The site on this target, an anti-sigma factor antagonist from Mesoaciditogaceae, poses a mixed chemical problem. It is a mostly helical surface where leucine, valine and isoleucine lie among lysines and small polar residues. A binder has to cover the greasy parts while leaving charged and polar groups either a partner or access to water.

Target sequence: MEIRKNGNDSLAILKGELDAYQSIDFKKRMIEEAINATNKRILVDMTNLSYIDSAGLGALVSLLKRANEGSKEIRFFGMRNNVKKIFELTKLNMIFKIFDTYEEASA

Starting nanobody (VHH): DVQLQESGGGLVQAGGSLRLSCAASGSSVSDMLMGWWRQAPGKEREFVARIFIGFPTALADSVKGRFTISIDSAENTLALQMNRLKPEDTAVYYCFALLGGLYWGQGTQVTVSS

Numbering runs sequentially along each chain and follows no antibody scheme. All structures and binding changes here are computational predictions, not observations. Each candidate is made from and compared with the parent, the best design so far, and every substitution is in the binder.

## Candidate 1: L99Y

L99Y is expected to leave binding about as it is. Leu99 in CDR3 only grazes target Ser62, and tyrosine finds no lasting contact, so the larger ring seems to have nothing useful to cover. The parent stays.

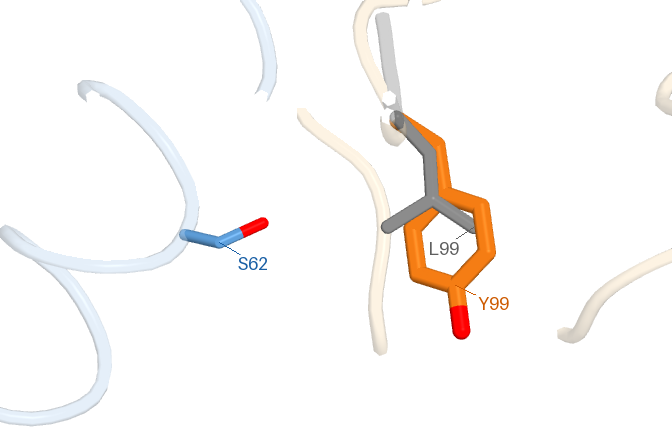
L99Y near target Ser62, with the old side chain in gray, the new one in orange and target residues in blue. In every panel, a dashed line is a polar contact in that particular model; the text goes by what most predictions agree on, which may be fewer bonds.

## Candidate 2: F55K and G100F

With F55K and G100F, binding drops sharply, per the model. Phe55 in CDR2 lies against target Leu64, Lys65, Asn68 and Ile95, while Gly100 in CDR3 brushes target Ala55 and Gly58. The variant has no reliable bound arrangement. Trading a packed ring for a positive charge beside a target lysine looks costly, but bulk at position 100 may contribute too.

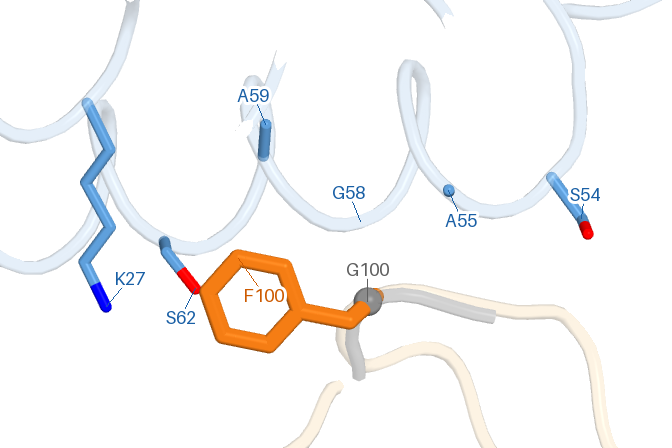
G100F with target Lys27, Ser54, Ala55, Gly58, Ala59 and Ser62.

## Candidate 3: A58T

Once A58T is introduced, the predicted interaction is essentially unaltered. Ala58 in CDR2 rests against target Met94, which threonine touches only lightly. That contact apparently tolerates some loosening, and the parent keeps alanine.

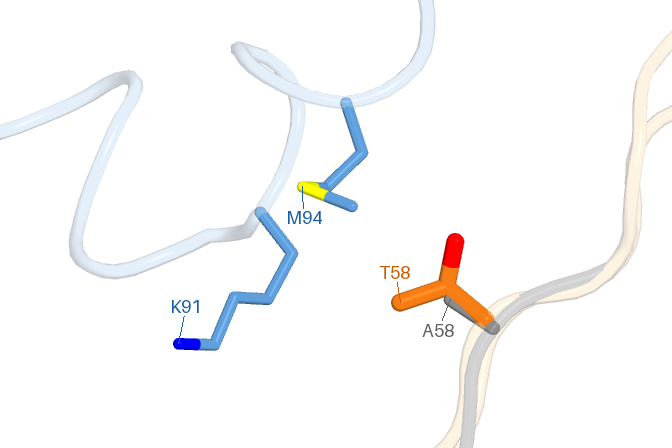
A58T beside target Lys91 and Met94.

## Candidate 4: L33Y and F55M

Under L33Y and F55M, computed affinity moves far downward. In the parent, Leu33 in CDR1 meets target Val61, and Phe55 covers the patch around target Leu64 and Ile95. The variant cannot be placed with confidence. Tyrosine may crowd the leucine's space, and flexible methionine may replace a flat ring poorly, but the two effects cannot be separated.

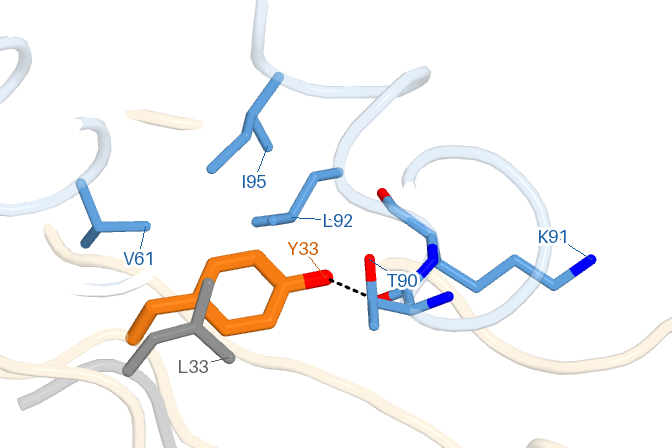
L33Y with target Val61, Thr90, Lys91, Leu92 and Ile95.

## Candidate 5: G100D

G100D is expected to improve binding. Gly100 skims target Ala55 and Gly58, and aspartate keeps only the faint Ala55 contact, so local packing does not explain the gain. Elsewhere, binder Asp31 forms a salt bridge with target Lys65. A subtle loop adjustment or a better charge match to this lysine-bearing surface is plausible. This becomes the parent.

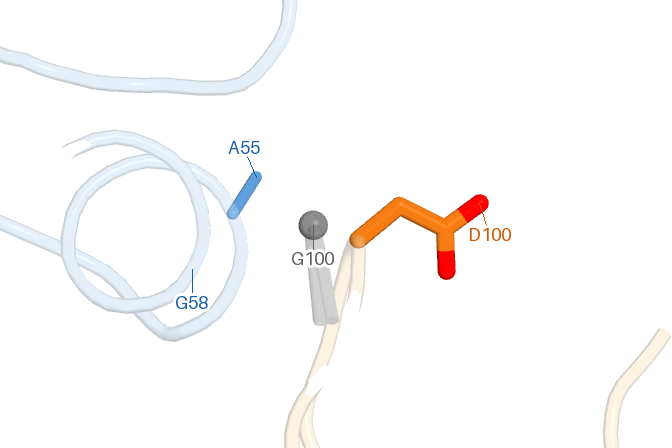
G100D near target Ala55 and Gly58.

## Candidate 6: F52D

With F52D, modelled binding falls steeply. Phe52 in CDR2 sits against target Val61 and Lys65, and with aspartate no dependable complex emerges. An acid near lysine may look attractive, but much of a lysine side chain is hydrocarbon. The substitution probably removes nonpolar cover and puts a charge where shedding water is expensive.

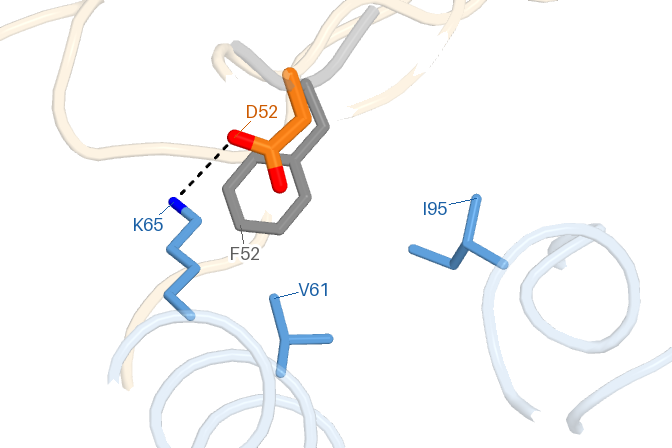
F52D with target Val61, Lys65 and Ile95.

## Candidate 7: L98H and L99T

Once L98H and L99T are introduced, the predicted interaction weakens greatly. Leu98 in CDR3 covers target Leu57, Gly58 and Val61, whereas histidine misses Gly58. Position 99 stays marginal. Binder Phe52 gains target Ile95, but the bridge from binder Asp31 to target Lys65 disappears. A polar ring on an aliphatic patch is the likelier culprit, though it is not tested alone.

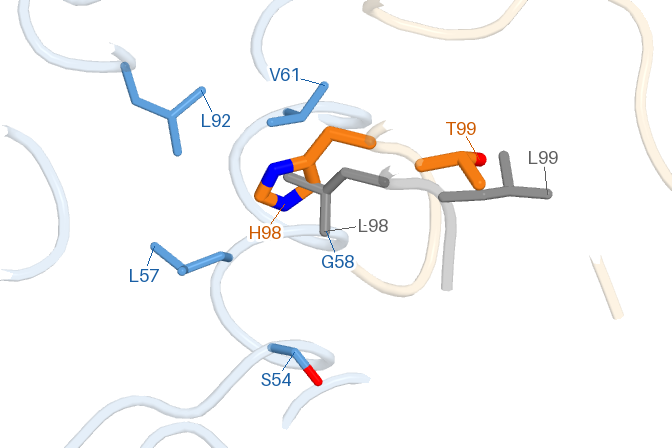
L98H and L99T with target Ser54, Leu57, Gly58, Val61 and Leu92.

## Candidate 8: D100E and L102T

Under D100E and L102T, predicted affinity declines. Both CDR3 positions start with only glancing contacts. The longer Glu100 now forms a salt bridge with target Lys27, Thr102 settles against target Ser54, and binder Phe52 picks up target Ile95. These gains do not explain the loss, although exposed salt bridges often return little once desolvation and lost flexibility are paid for.

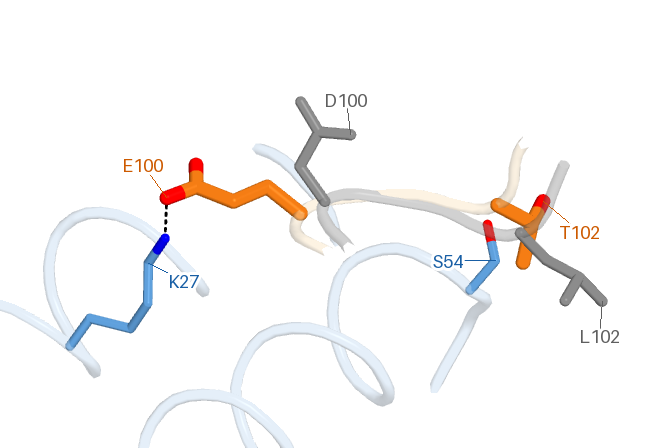
D100E and L102T with target Lys27 and Ser54.

## Candidate 9: L98K and G101N

L98K with G101N is expected to weaken binding severely. Leu98 normally covers target Leu57, Gly58 and Val61, and Gly101 in CDR3 just reaches target Ser54 and Ala55. The variant's binding geometry is uncertain. As with histidine, a polar replacement for Leu98 plausibly suits this patch badly, but asparagine may share the blame.

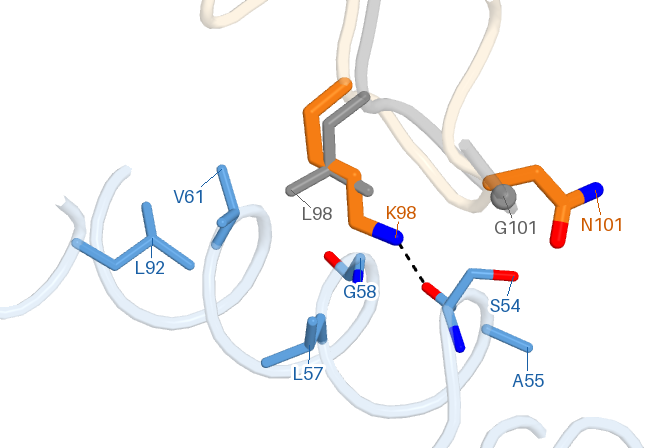
L98K and G101N with target Ser54, Ala55, Leu57, Gly58, Val61 and Leu92.

## Candidate 10: R50P and F52L

With R50P and F52L, binding rises, per the model. In this parent, Arg50 in CDR2 only brushes target Thr90, Lys91, Met94 and Ile95, while proline fits against Lys91 and Ile95. Leu52 keeps the ring's contacts with target Val61 and Lys65 and adds Ile95. Binder Trp37 loses target Leu89, and Phe55 loses target Lys65. Compact nonpolar residues may fit more snugly here, though neither can claim the credit alone. Both go forward.

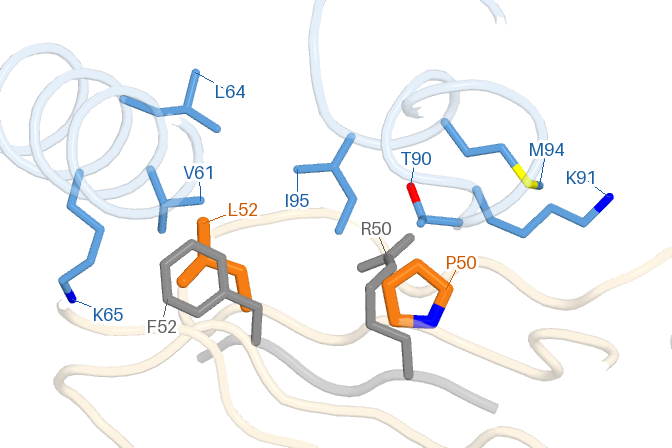
R50P and F52L with target residues including Val61, Lys65, Lys91 and Ile95.

## Candidate 11: D100I

Once D100I is introduced, the computed interaction weakens. Aspartate grazes target Ala55, and isoleucine adds only a slight touch on target Ser54. The contacts say little, but a hydrophobic residue with almost nothing to bury against probably cannot replace whatever aspartate contributes through charge or loop shape.

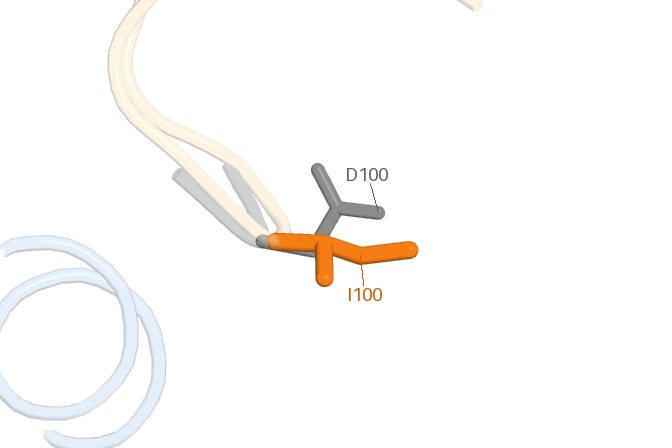
D100I, with no target residue close enough to be drawn.

## Candidate 12: P50R and F55E

Under P50R and F55E, modelled affinity moves downward. Arg50 exchanges proline's packing for hydrogen bonds to the backbone of target Thr90 and Lys91, plus contact with Leu92. Glu55 hydrogen-bonds to target Asn68 and retains Ile95 but gives up Leu64.

Binder Asp61 gains a salt bridge to target Lys91, binder Ala58 moves from target Met94 to Lys91, and Leu52 loses target Ile95. The new polar contacts seemingly fail to repay the loss of the ring.

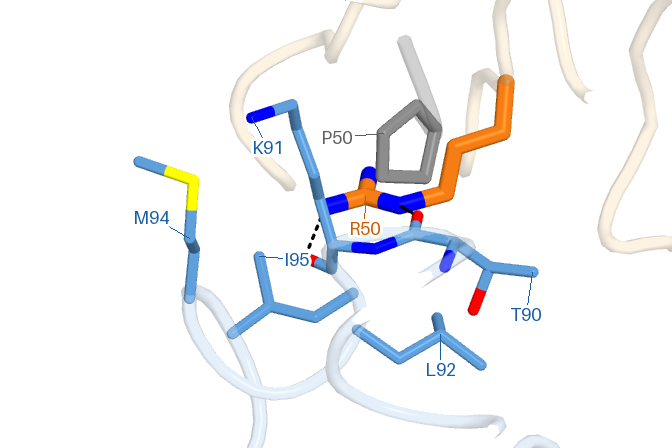
P50R with target Thr90, Lys91, Leu92, Met94 and Ile95.

## Candidate 13: L33D and L99G

L33D with L99G is expected to weaken binding drastically. Leu33 nestles against target Val61 and Leu92, whereas Leu99 merely skirts target Gly58 and Ala59. The model finds no convincing placement for the variant. A carboxylate between hydrophobic side chains is the more obvious liability, though glycine could also change how CDR3 moves.

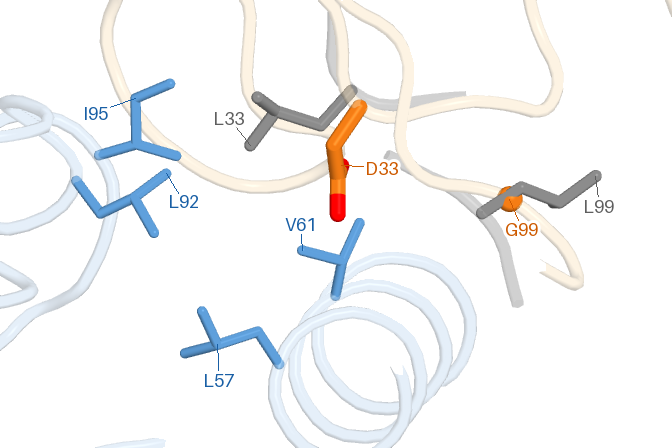
L33D and L99G laid onto the parent's pose, with target Leu57, Val61, Leu92 and Ile95.

## Candidate 14: P50R and L99G

With P50R and L99G, predicted binding rises. Where proline meets target Lys91 and Ile95, arginine hydrogen-bonds to the backbone of Thr90 and Lys91 and lies along Leu92 and Ile95. Gly99 hardly touches the target. Phe55 regains target Lys65, and the backbone of binder Leu59 bonds to target Lys91. Binder Ala58 again swaps target Met94 for Lys91, and Leu52 releases target Ile95.

This becomes the parent. Each substitution also appears in a losing pair, which points toward F55E and L33D as the damaging partners there, without showing which one helps here.

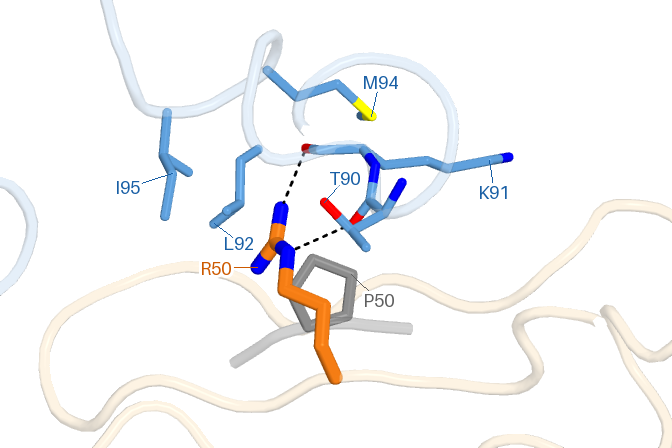
P50R among target Thr90, Lys91, Leu92, Met94 and Ile95.

## Candidate 15: L33I and F55A

Once L33I and F55A are introduced, the modelled interaction becomes far weaker. Ile33 keeps target Val61 but loses Leu92, and alanine holds none of Phe55's contacts. The binder shifts: its Trp37 gains target Leu89, its Phe47 leaves target Thr90, and its Arg50 loses target Leu92 and the bond to Lys91. Removing the ring probably costs an anchor, although isoleucine's different branching may also matter.

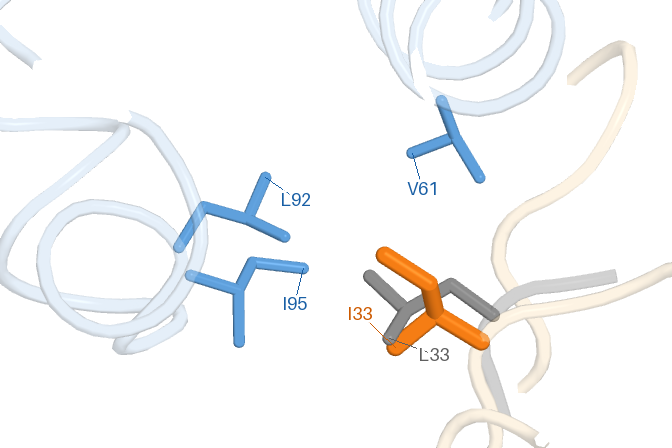
L33I with target Val61, Leu92 and Ile95.

## Candidate 16: L52V and L102Q

Under L52V and L102Q, computed affinity decreases. Val52 retains target Val61 and Lys65 and adds Ile95. Gln102 preserves a backbone hydrogen bond to target Ser54 and also leans against that residue. The contacts do not account for the decline, and touching more residues need not mean fitting them better.

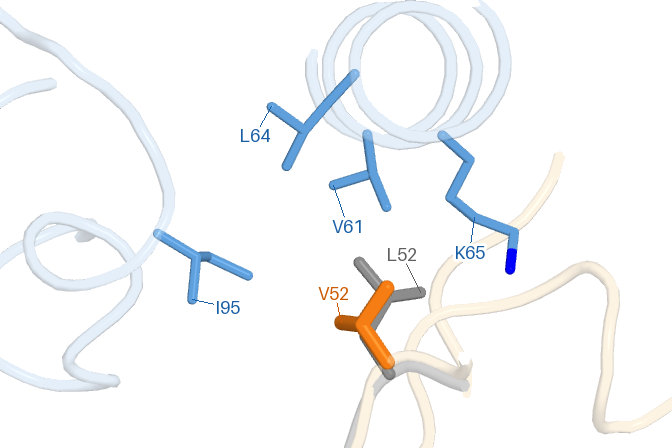
L52V with target Val61, Leu64, Lys65 and Ile95.

## Candidate 17: G101S

G101S is expected to leave binding roughly unchanged. Glycine lightly touches target Ser54 and Ala55, and serine brushes only Ser54. There appears to be room for a small side chain at this edge but no reward for it, so Gly101 stays.

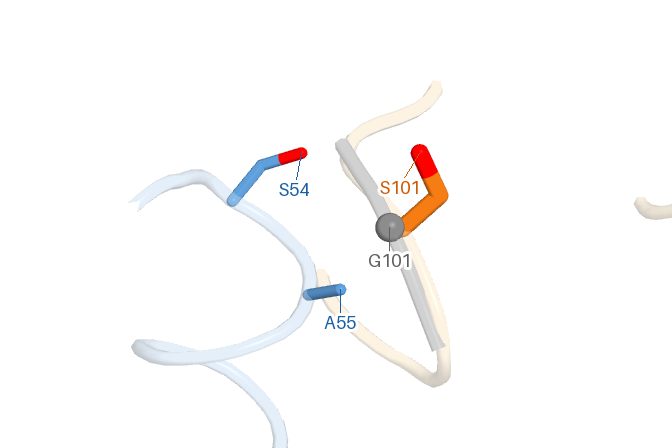
G101S near target Ser54 and Ala55.

## Candidate 18: L33W

With L33W, binding drops heavily, per the model. Leucine spans target Val61 and Leu92, while tryptophan leaves Val61 and presses on Thr90, Lys91 and Leu92. Arg50 loses its hydrogen bonds to the target backbone, and binder Phe47 loses target Thr90, although binder Trp37 gains target Leu89. This single substitution suggests that hydrophobicity is not enough, since an oversized ring can disrupt its neighbours.

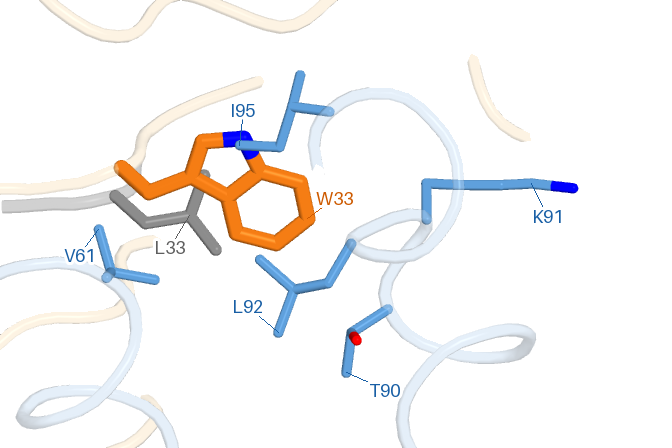
L33W with target Val61, Thr90, Lys91, Leu92 and Ile95.

## Candidate 19: D31E and G99Q

Once D31E and G99Q are introduced, the predicted interaction persists much as before. In this parent, Asp31 in CDR1 only grazes target Lys65, and glutamate does the same. Gln99 extends glycine's faint contact with target Gly58 to Ala55 and Ala59. Both positions seem peripheral, and the parent is retained.

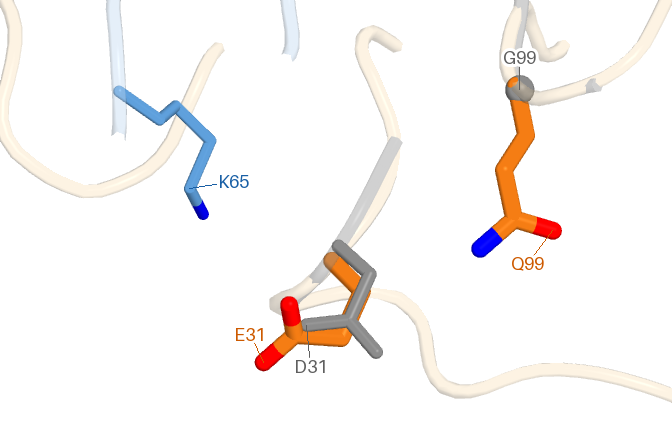
D31E and G99Q, with target Lys65.

## What this target wants

The best design is candidate 14, predicted to bind far better than the start. It carries F52L, L99G and G100D, with position 50 back at its original arginine.

Final sequence: DVQLQESGGGLVQAGGSLRLSCAASGSSVSDMLMGWWRQAPGKEREFVARILIGFPTALADSVKGRFTISIDSAENTLALQMNRLKPEDTAVYYCFALGDGLYWGQGTQVTVSS

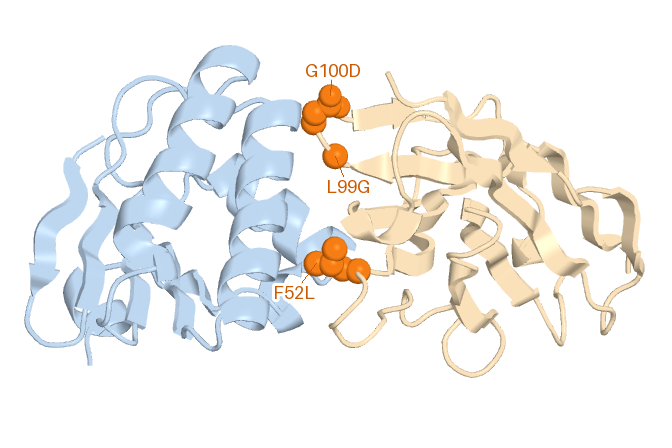
The whole final complex, with the target in pale blue, the binder in pale orange and side chains that differ from the start as orange spheres.

The predictions favor a well-fitted nonpolar core. In the confidently modelled final interface, binder Leu33 covers target Val61 and Leu92, and binder Leu52 meets target Val61 and Lys65. Binder Phe55 spans target Leu64, Lys65, Asn68 and Ile95, while binder Leu98 lies over target Ser54, Leu57 and Gly58. Leucine is preferred at 33 and 98, leucine or phenylalanine at 52, and phenylalanine at 55, although the evidence for 55 and 98 comes entirely from paired substitutions.

Around that core, the favored design makes specific polar contacts. Its Arg50 bonds to the backbone of target Thr90 and Lys91, and its framework residue Phe47 rests against the same pair. Target Lys91 also engages binder Ala58, Leu59 and Asp61, despite the nearby like charge of binder Lys64. Backbone hydrogen bonds link binder Ser30 to target Lys65 and binder Leu102 to target Ser54. At the CDR3 edge, aspartate is favored over glycine or isoleucine at 100, position 99 accepts varied side chains, and 101 tolerates serine.

The predictions argue against putting charges in the core, enlarging position 33 to an aromatic ring, or giving up the ring at 55. Extra contacts at the rim are not enough in themselves to raise predicted affinity.